A nanobody against a Cro/C1-type HTH DNA-binding domain-containing protein

Target sequence: MGDLNRKICDYVATEWIGETQAKTEFALNHNIDEKTARRIYNDKNYTITLYTLNKICEARNIKLSEFFKLLDL

Starting nanobody, numbered sequentially along the chain: QVQLVESGGGLVQAGGSLRLSCAASGFTISNSGAYWYRQAPGKEREWVAAINPIGSTTRYADSVKGRFTISRDNAKNTVYLQMNSLKPEDTAVYYCNVNPLPIRGPAINYWGQGTQVTVSA

The two are predicted to dock like this:
Amino acid sequence: MGDLNRKICDYVATEWIGETQAKTEFALNHNIDEKTARRIYNDKNYTITLYTLNKICEARNIKLSEFFKLLDL
Amino acid sequence: QVQLVESGGGLVQAGGSLRLSCAASGFTISNSGAYWYRQAPGKEREWVAAINPIGSTTRYADSVKGRFTISRDNAKNTVYLQMNSLKPEDTAVYYCNVNPLPIRGPAINYWGQGTQVTVSA
């Protein structure tokens, strides 16, 4: 269970935020608050909610099921 | 290909108004955050305003709050900046920045060439 949360948060942090995107820009672009974007990127103890993940996926124009396929799940 | 074209800049007296447009072609802006920046001569580029993809959230730099309004018309693939009560310190080149979100990889960063706004005393 914690492994799943880390896979999700690590994917978002590495593949979608990357090294160069400002967390304020990521948050605005994905309709989430800035604190949440910072926690996804920096806080290894952060647990993402399905609500937050769904907002991020909607901004990327994919369904949650399609997101989990990106993770090979 | 992909283009952002700003328009609406010009020379205006202090207290006047201008409306900037940023028209996108080669991609659809409906899932992109949009931003206005400005750069005065000899200064670093500074953020002015931001709007989220659906237009429900806007943010402004303190120096422009209450005077500038960012908006978007996704059907026209265009972002706007309404600038009211202009001051000489608003003189700058204004740049549109749009960040489309691919399914894979970080947001893409597209910039226009900029439009000059000059506010005379």
């Amino acid at each position: 269970m914690g492994d799943l949360n880390r896979k999700i948060c690590d994917y978002v942090a590495t593949e979608w935020i990357g090294e160069t995107q400002a967390k304020t820009e990521f948050a605005l672009n994905h309709n989430i608050d800035e604190k949440t974007a910072r926690r996804i990127y920096n806080d290894k103890n952060y647990t993402i909610t399905l609500y937050t993940l769904n907002k991020i996926c909607e901004a990327r124009n994919i369904k949650l099921s399609e997101f989990f396929k990106l993770l090979d799940l | 290909q992909v283009q952002l074209v700003e328009s609406g800049g010009g020379l205006v007296q202090a207290g006047g108004s201008l409306r900037l447009s940023c028209a996108a072609s080669g991609f659809t802006i409906s899932n992109s955050g949009a931003y206005w920046y400005r750069q005065a001569p000899g200064k670093e580029r500074e953020w002015v305003a931001a709007i989220n993809p659906i237009g429900s959230t806007t943010r402004y730099a303190d120096s422009v709050k209450g005077r500038f309004t960012i908006s978007r018309d996704n059907a026209k693939n265009t972002v706007y900046l309404q600038m009211n009560s202009l001051k000489p310190e608003d003189t700058a080149v204004y740049y549109c920045n749009v960040n489309p979100l691919p399914i894979r990889g970080p947001a893409i960063n597209y910039w226009g060439q900029g439009t000059q706004v000059t506010v005379s005393a």

All structures and binding effects described here are computed, and none has been measured.

1. What happens when the nanobody receives Tyr35Met in CDR1 and Leu101Trp in CDR3? Predicted affinity is much lower than for the parent sequence, the best design so far, and the variant has no reliable docking position. Tyr35 lies against the target's Glu25 and Leu28 and hydrogen-bonds to Asn29, while Leu101 nestles among target Asn29, His30, Ala59 and Arg60. Methionine lacks the hydroxyl and tryptophan may be too bulky, so either could be responsible. The starting design remains the parent.

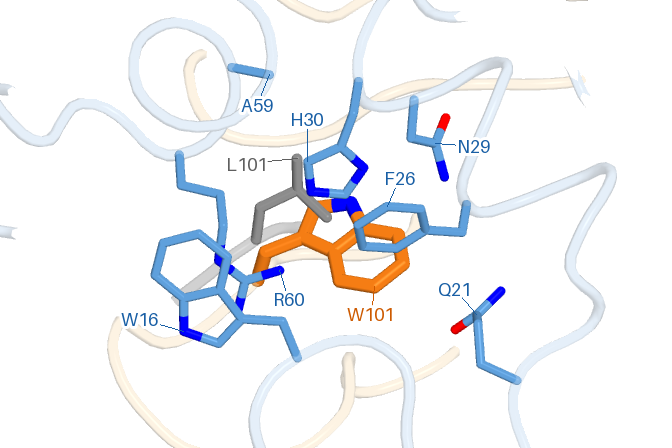
Leu101Trp near target Asn29, His30, Ala59 and Arg60, with the old side chain gray, the new one orange and target residues blue. These views use one predicted model apiece and draw its polar contacts as dashes; the text goes by what most predictions agree on, which may be fewer bonds.

2. How does the nanobody respond to Asn99Gln and Pro102Tyr, both in CDR3? The pair is predicted to strengthen binding greatly. Asn99 hydrogen-bonds only to the target's Asn29, whereas glutamine, one carbon longer, also reaches target Gln21 and Glu25. Tyr102 keeps proline's backbone hydrogen bond to target Arg60. The wider polar network is a plausible source of the gain, though the two replacements are not tested apart. This variant becomes the parent sequence.

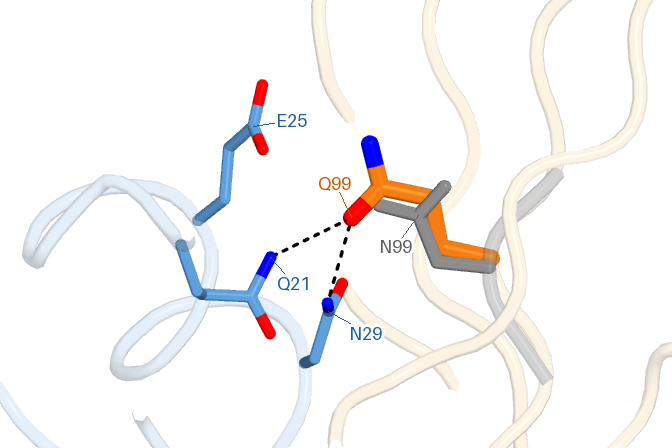
Asn99Gln with target Gln21, Glu25 and Asn29.

3. What follows from Tyr35Val together with Pro106Ile in CDR3? They are expected to reduce affinity sharply, and the modelled complex becomes uncertain. Valine has neither the ring that covers target Glu25 and Leu28 nor a hydroxyl for Asn29. Pro106 only grazes target Glu15, Trp16, Ile17 and Arg60, but its rigidity may help shape the loop. Neither replacement is kept.

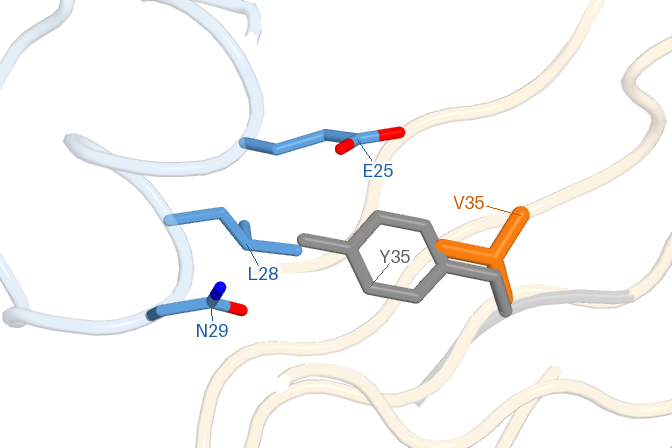
Tyr35Val laid onto the parent's pose, with target Glu25, Leu28 and Asn29.

4. What do Thr57Val in CDR2 and Ala107Ser in CDR3 do? This variant is predicted to be very damaging and cannot be placed on the target with confidence. Thr57 rests against target Leu28, and valine trades its hydroxyl for a methyl. Serine adds a hydroxyl where Ala107 brushes target Trp16, Gln21, Asn29 and Arg60. These modest contacts do not explain so large a loss, and the parent stands.

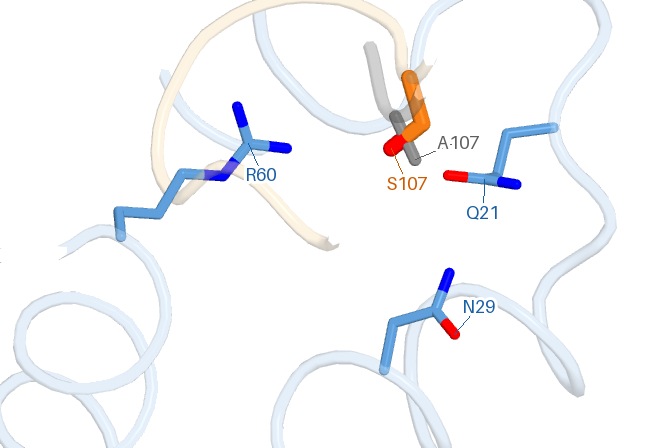
Ala107Ser laid onto the parent's pose, with target Gln21, Asn29 and Arg60.

5. Where do Pro53Ser in CDR2 and Ile103Leu in CDR3 leave the design? They are predicted to be tolerated, with affinity about unchanged. Ser53 gives up proline's contact with target Asn29 and merely skims target Asn31. Leu103 retains the backbone hydrogen bond to target Trp16 and the contact with Ile62, but loses Leu70. The nanobody's Gly105 gains a backbone hydrogen bond to target Glu15 while its Gly33 loses one to Asn29, so the changes may roughly cancel. The parent is retained.

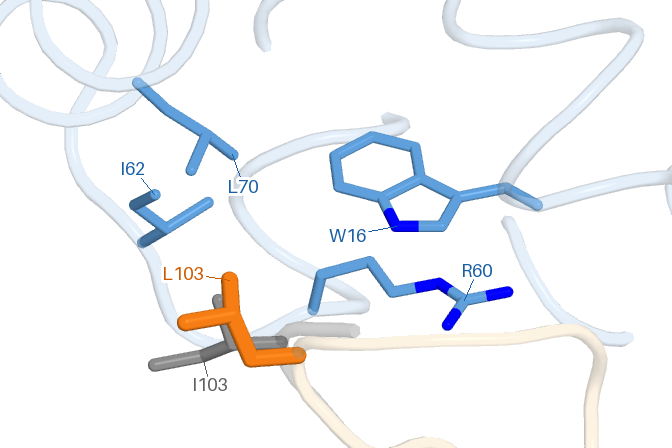
Ile103Leu with target Trp16, Arg60, Ile62 and Leu70.

6. And if Ala107Ser is paired with Ser32Ala in CDR1? Predicted affinity is far lower. Ser107 forms a new hydrogen bond to target Gln21, and position 32 has no lasting target contact before or after, but the nanobody's Gly33 loses its backbone bond to target Asn29. Both variants containing Ser107 fare poorly, which casts suspicion on it without isolating it. An added hydrogen bond does not guarantee a gain, and this pair is dropped.

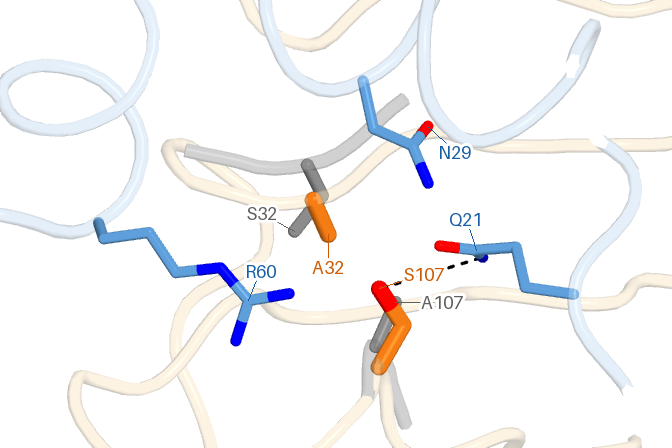
Ala107Ser and Ser32Ala, with target Gln21, Asn29 and Arg60.

7. What is the effect of Asn31Asp and Gly33Phe in the nanobody's CDR1? They are predicted to weaken binding severely, leaving no dependable arrangement of the complex. Gly33 brings its backbone close enough to hydrogen-bond to target Asn29, an approach that a phenyl ring could obstruct. The nanobody's Asn31 only lightly touches target Ala59, but aspartate may place a negative charge near target Glu58. The parent is unchanged.

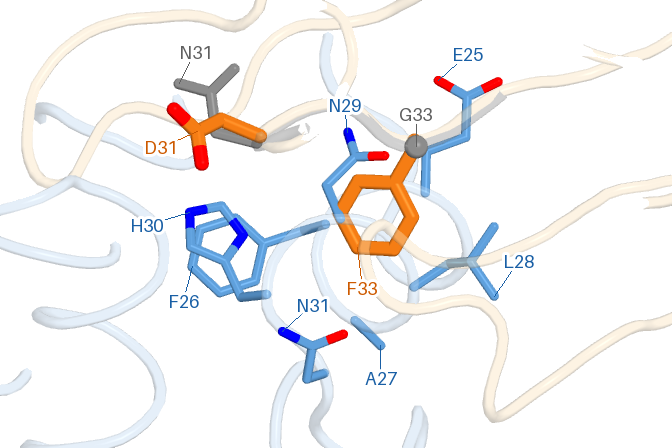
Gly33Phe and Asn31Asp laid onto the parent's pose, with target residues Glu25 through Asn31.

8. How does the combination of Tyr35Phe and Pro106Phe fare? It is expected to reduce affinity greatly, and its placement on the target is unresolved. Phe35 preserves the ring that meets target Glu25 and Leu28 but lacks the hydroxyl for Asn29. Phe106 puts a large side chain where proline only skirts target Glu15, Trp16, Ile17 and Arg60. Either a lost bond or a reshaped loop could account for this, and both replacements are discarded.

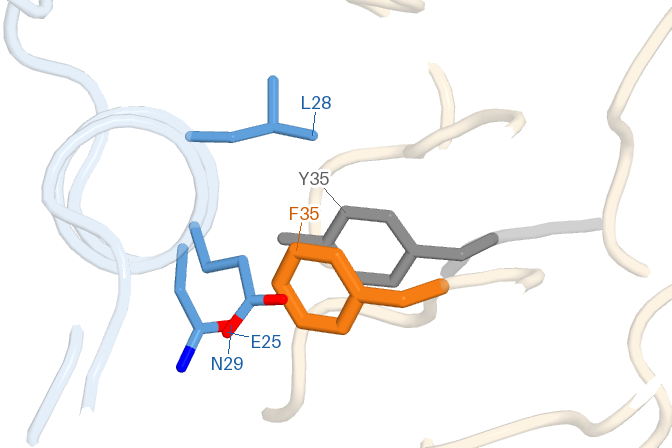
Tyr35Phe with target Glu25, Leu28 and Asn29.

9. What comes of Gly33Phe with Gln99Asn, which restores the original residue at 99? Predicted affinity falls steeply, and no trustworthy complex emerges. Asparagine presumably gives up glutamine's reach to target Gln21 and Glu25. Yet the starting design docks with Asn99, so crowding by Phe33 near target Asn29 seems the likelier reason for the loss of a defined position. The parent keeps Gly33 and Gln99.

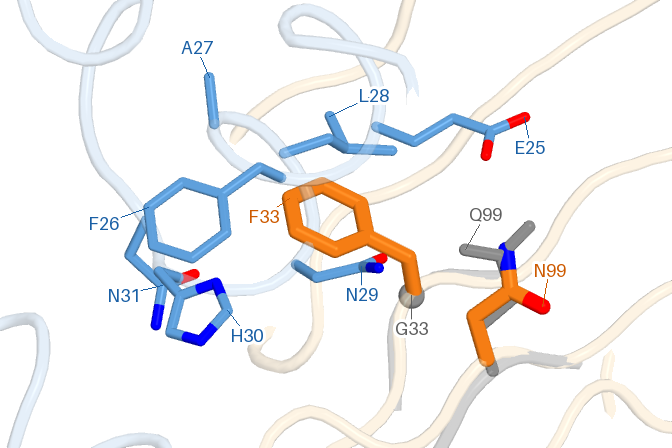
Gly33Phe and Gln99Asn laid onto the parent's pose, with target residues Glu25 through Asn31.

10. What happens with Pro53Phe and Leu101Ala? The pair is predicted to be highly damaging, with no convincing fit to the target. Alanine probably leaves a gap where Leu101 fills the space among target Asn29, His30, Ala59 and Arg60. Phenylalanine also alters the contact that Pro53 makes with target Asn29, but its share of the effect is unknown. Neither is carried forward.

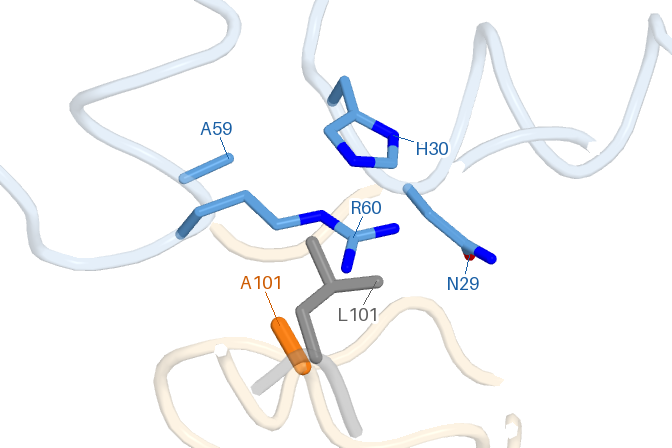
Leu101Ala laid onto the parent's pose, with target Asn29, His30, Ala59 and Arg60.

11. How do Leu101Ser and Gly105Tyr, both in CDR3, affect the design? They are predicted to weaken binding markedly, and the docking becomes unreliable. Small, polar serine is unlikely to replace leucine's contact with target His30 and Ala59. Gly105 hydrogen-bonds through its backbone to target Arg60, perhaps in a conformation that tyrosine adopts less readily. The parent stays as it is.

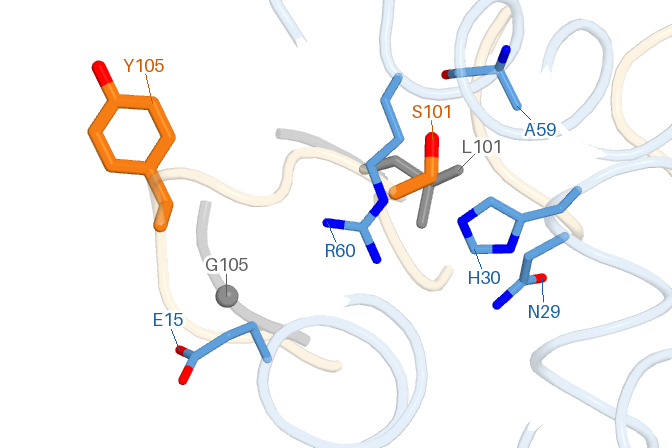
Leu101Ser and Gly105Tyr laid onto the parent's pose, with target Glu15, Asn29, His30, Ala59 and Arg60.

12. What about Gly33Asn together with Ile103Glu? Predicted affinity is much lower, and the model finds no secure position for the nanobody. Ile103 sits against the target's Ile62 and Leu70, a hydrophobic patch where burying a carboxylate should be costly. Asparagine adds a side chain at Gly33's close approach to target Asn29 and may crowd it. This variant is set aside.

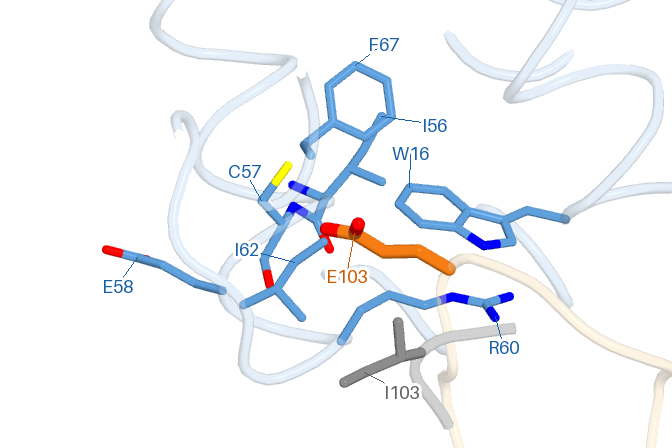
Ile103Glu laid onto the parent's pose, with target residues including Trp16, Arg60, Ile62 and Phe67.

13. What results from Ile51Phe in CDR2 and Leu101Tyr? They are expected to reduce affinity substantially, leaving the binding geometry in doubt. Ile51 hardly meets target Leu28, so phenylalanine may act through the nanobody's own packing. Tyrosine puts a broad, flat ring where leucine fits against target Asn29, His30, Ala59 and Arg60. With both larger and smaller residues faring poorly at 101, leucine's shape may matter, and the parent keeps it.

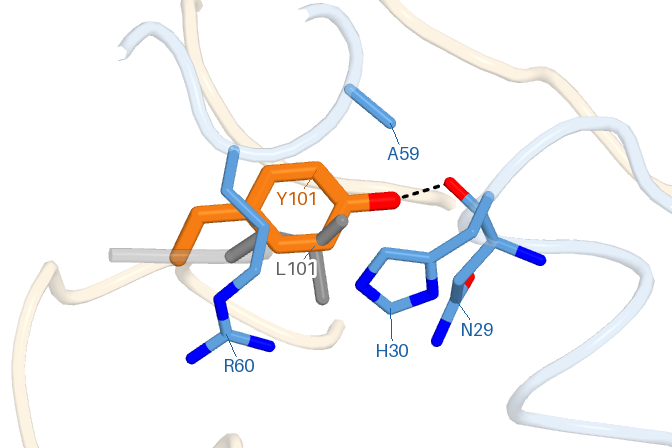
Leu101Tyr with target Asn29, His30, Ala59 and Arg60.

14. And when Ile51Phe accompanies Pro106Thr? This too is predicted to be very damaging, with no well-defined complex. Ile51 has only a marginal contact with target Leu28, as Pro106 has with target Glu15, Trp16, Ile17 and Arg60, so lost contacts explain little. Strain beneath CDR2 or a looser CDR3 is possible. The parent remains in place.

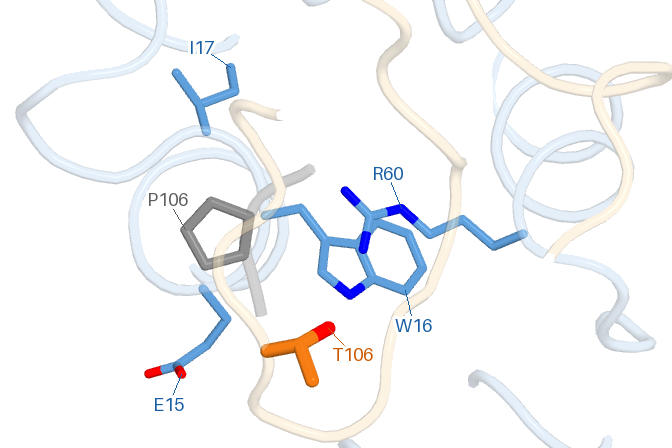
Pro106Thr laid onto the parent's pose, with target Glu15, Trp16, Ile17 and Arg60.

15. What changes with Pro53Trp and the CDR3 replacement Pro100Lys? The pair is predicted to be advantageous. Where proline touches target Asn29, the larger tryptophan lies against Glu58 and Ala59 on another target helix. The nanobody's Asn31 gains a hydrogen bond to the backbone of target Ala59, and Gln99 now also presses against target Glu25. Position 100 has no persistent target contact as either residue, so Trp53 is the more visible contributor, although lysine could help indirectly. This variant becomes the parent sequence.

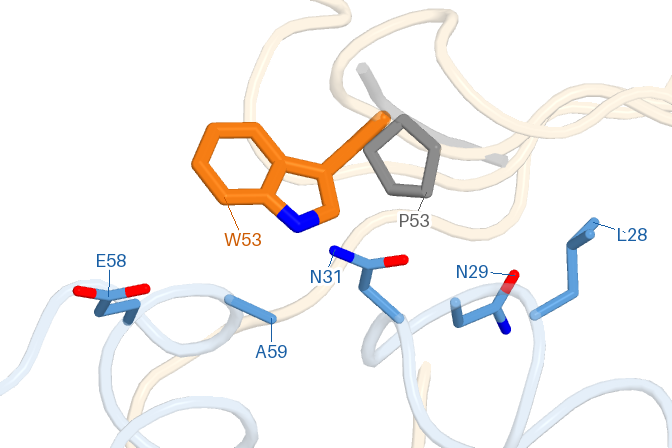
Pro53Trp with target Leu28, Asn29, Asn31, Glu58 and Ala59.

16. How does this parent respond to Tyr102Arg and Ile103Leu? Predicted affinity is far lower. Both positions keep their backbone hydrogen bonds, to target Arg60 and Trp16 respectively, and Leu103 adds Leu70 to the contact with target Ile62. Farther away, however, the nanobody's Asn31 loses its bond to target Ala59, and Tyr35 and the framework residue Tyr37 lose theirs to target Glu25. Since Leu103 appears tolerated in variant 5, suspicion falls on arginine, perhaps repelled by target Arg60, though the parent differs here. Neither is kept.

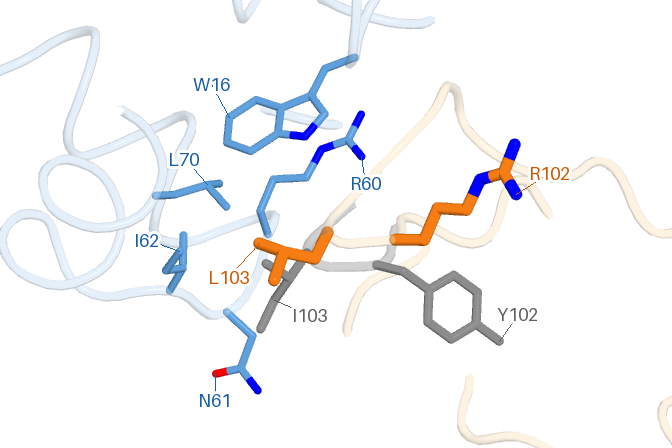
Ile103Leu and Tyr102Arg, with target Trp16, Arg60, Asn61, Ile62 and Leu70.

17. What do Leu101Asn and Ile103Asn do together? They are predicted to weaken binding drastically, and no credible docking remains. Leu101 fits against target Asn29, His30, Ala59 and Arg60, and Ile103 against target Ile62. Asparagine is not much smaller, but its amide needs hydrogen-bond partners that these sites probably do not supply. The parent retains both hydrophobic residues.

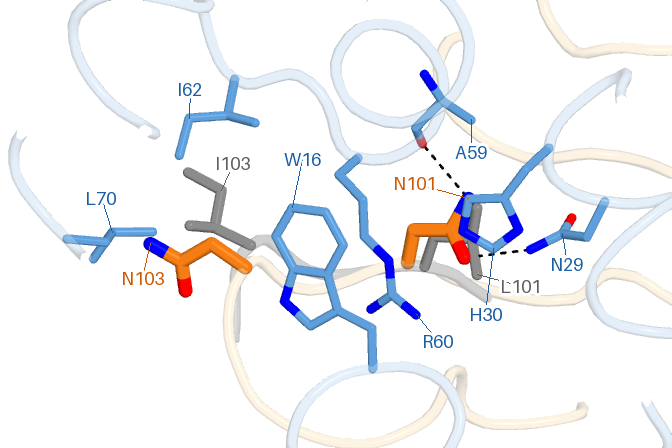
Leu101Asn and Ile103Asn laid onto the parent's pose, with target residues including Trp16, His30, Arg60 and Ile62.

18. How do Tyr35Phe and Ile103Phe compare with the parent? They are expected to reduce affinity strongly. Phe35 still covers target Glu25 and Leu28 but loses the hydrogen bonds to Asn29 and the Glu25 backbone. Phe103 preserves the backbone bond to target Trp16 and the contact with Ile62. The nanobody's Ala50 gains contact with target Leu28, while its Asn31 loses the bond to target Ala59. The missing hydroxyl is a likely cause, though Phe103 may contribute, and the parent stands.

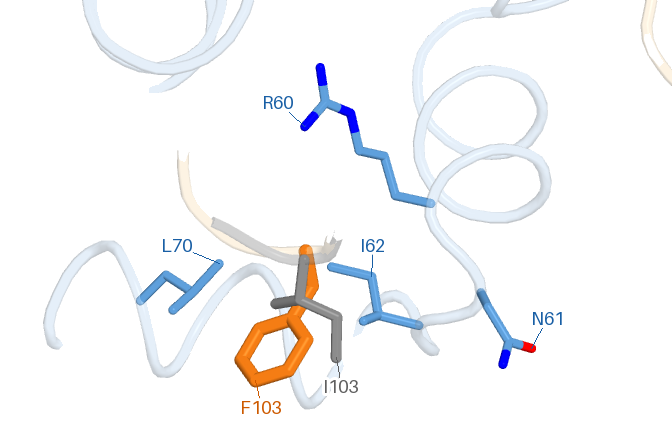
Ile103Phe with target Arg60, Asn61, Ile62 and Leu70.

The best design overall is variant 15, which carries Pro53Trp, Asn99Gln, Pro100Lys and Pro102Tyr. Its interface is modelled with confidence, and its predicted affinity is much higher than that of the starting nanobody.

Final sequence: QVQLVESGGGLVQAGGSLRLSCAASGFTISNSGAYWYRQAPGKEREWVAAINWIGSTTRYADSVKGRFTISRDNAKNTVYLQMNSLKPEDTAVYYCNVQKLYIRGPAINYWGQGTQVTVSA

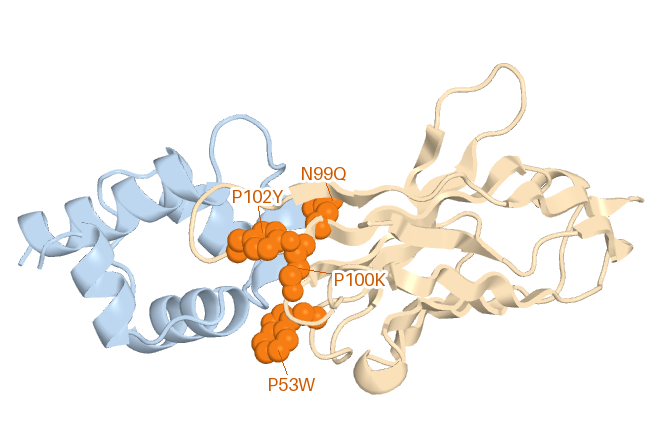
The whole final complex, with the target pale blue, the nanobody pale orange and side chains that differ from the start as orange spheres.

What, then, does this target want from a binder? Around the target helix bearing Glu25, Leu28 and Asn29, the predictions favor well-placed hydrogen-bonding groups: tyrosine at nanobody position 35, supported by Tyr37, and glutamine at 99, long enough to reach target Gln21 too. Glycine at 33 lets the backbone approach target Asn29, and the nanobody's Asn52 touches target Leu28 and bonds to target Asn31. Beside target Glu58 and Ala59, they favor tryptophan at 53, with the nanobody's Asn31 bonding to the target backbone.

In CDR3, the predictions favor leucine at 101 and a branched hydrophobic residue at 103 against target Ile62, with the backbone of Tyr102, Ile103 and Gly105 positioned to bond to target Arg60 and Trp16. They argue against removing the Tyr35 hydroxyl, adding side chains at 33 or 105, resizing Leu101, making 101 or 103 polar, and placing arginine at 102. Even the lightly engaged Ile51, Pro106 and Ala107 seem best left alone. Because every variant changes two residues, each of these preferences is an inference from paired replacements.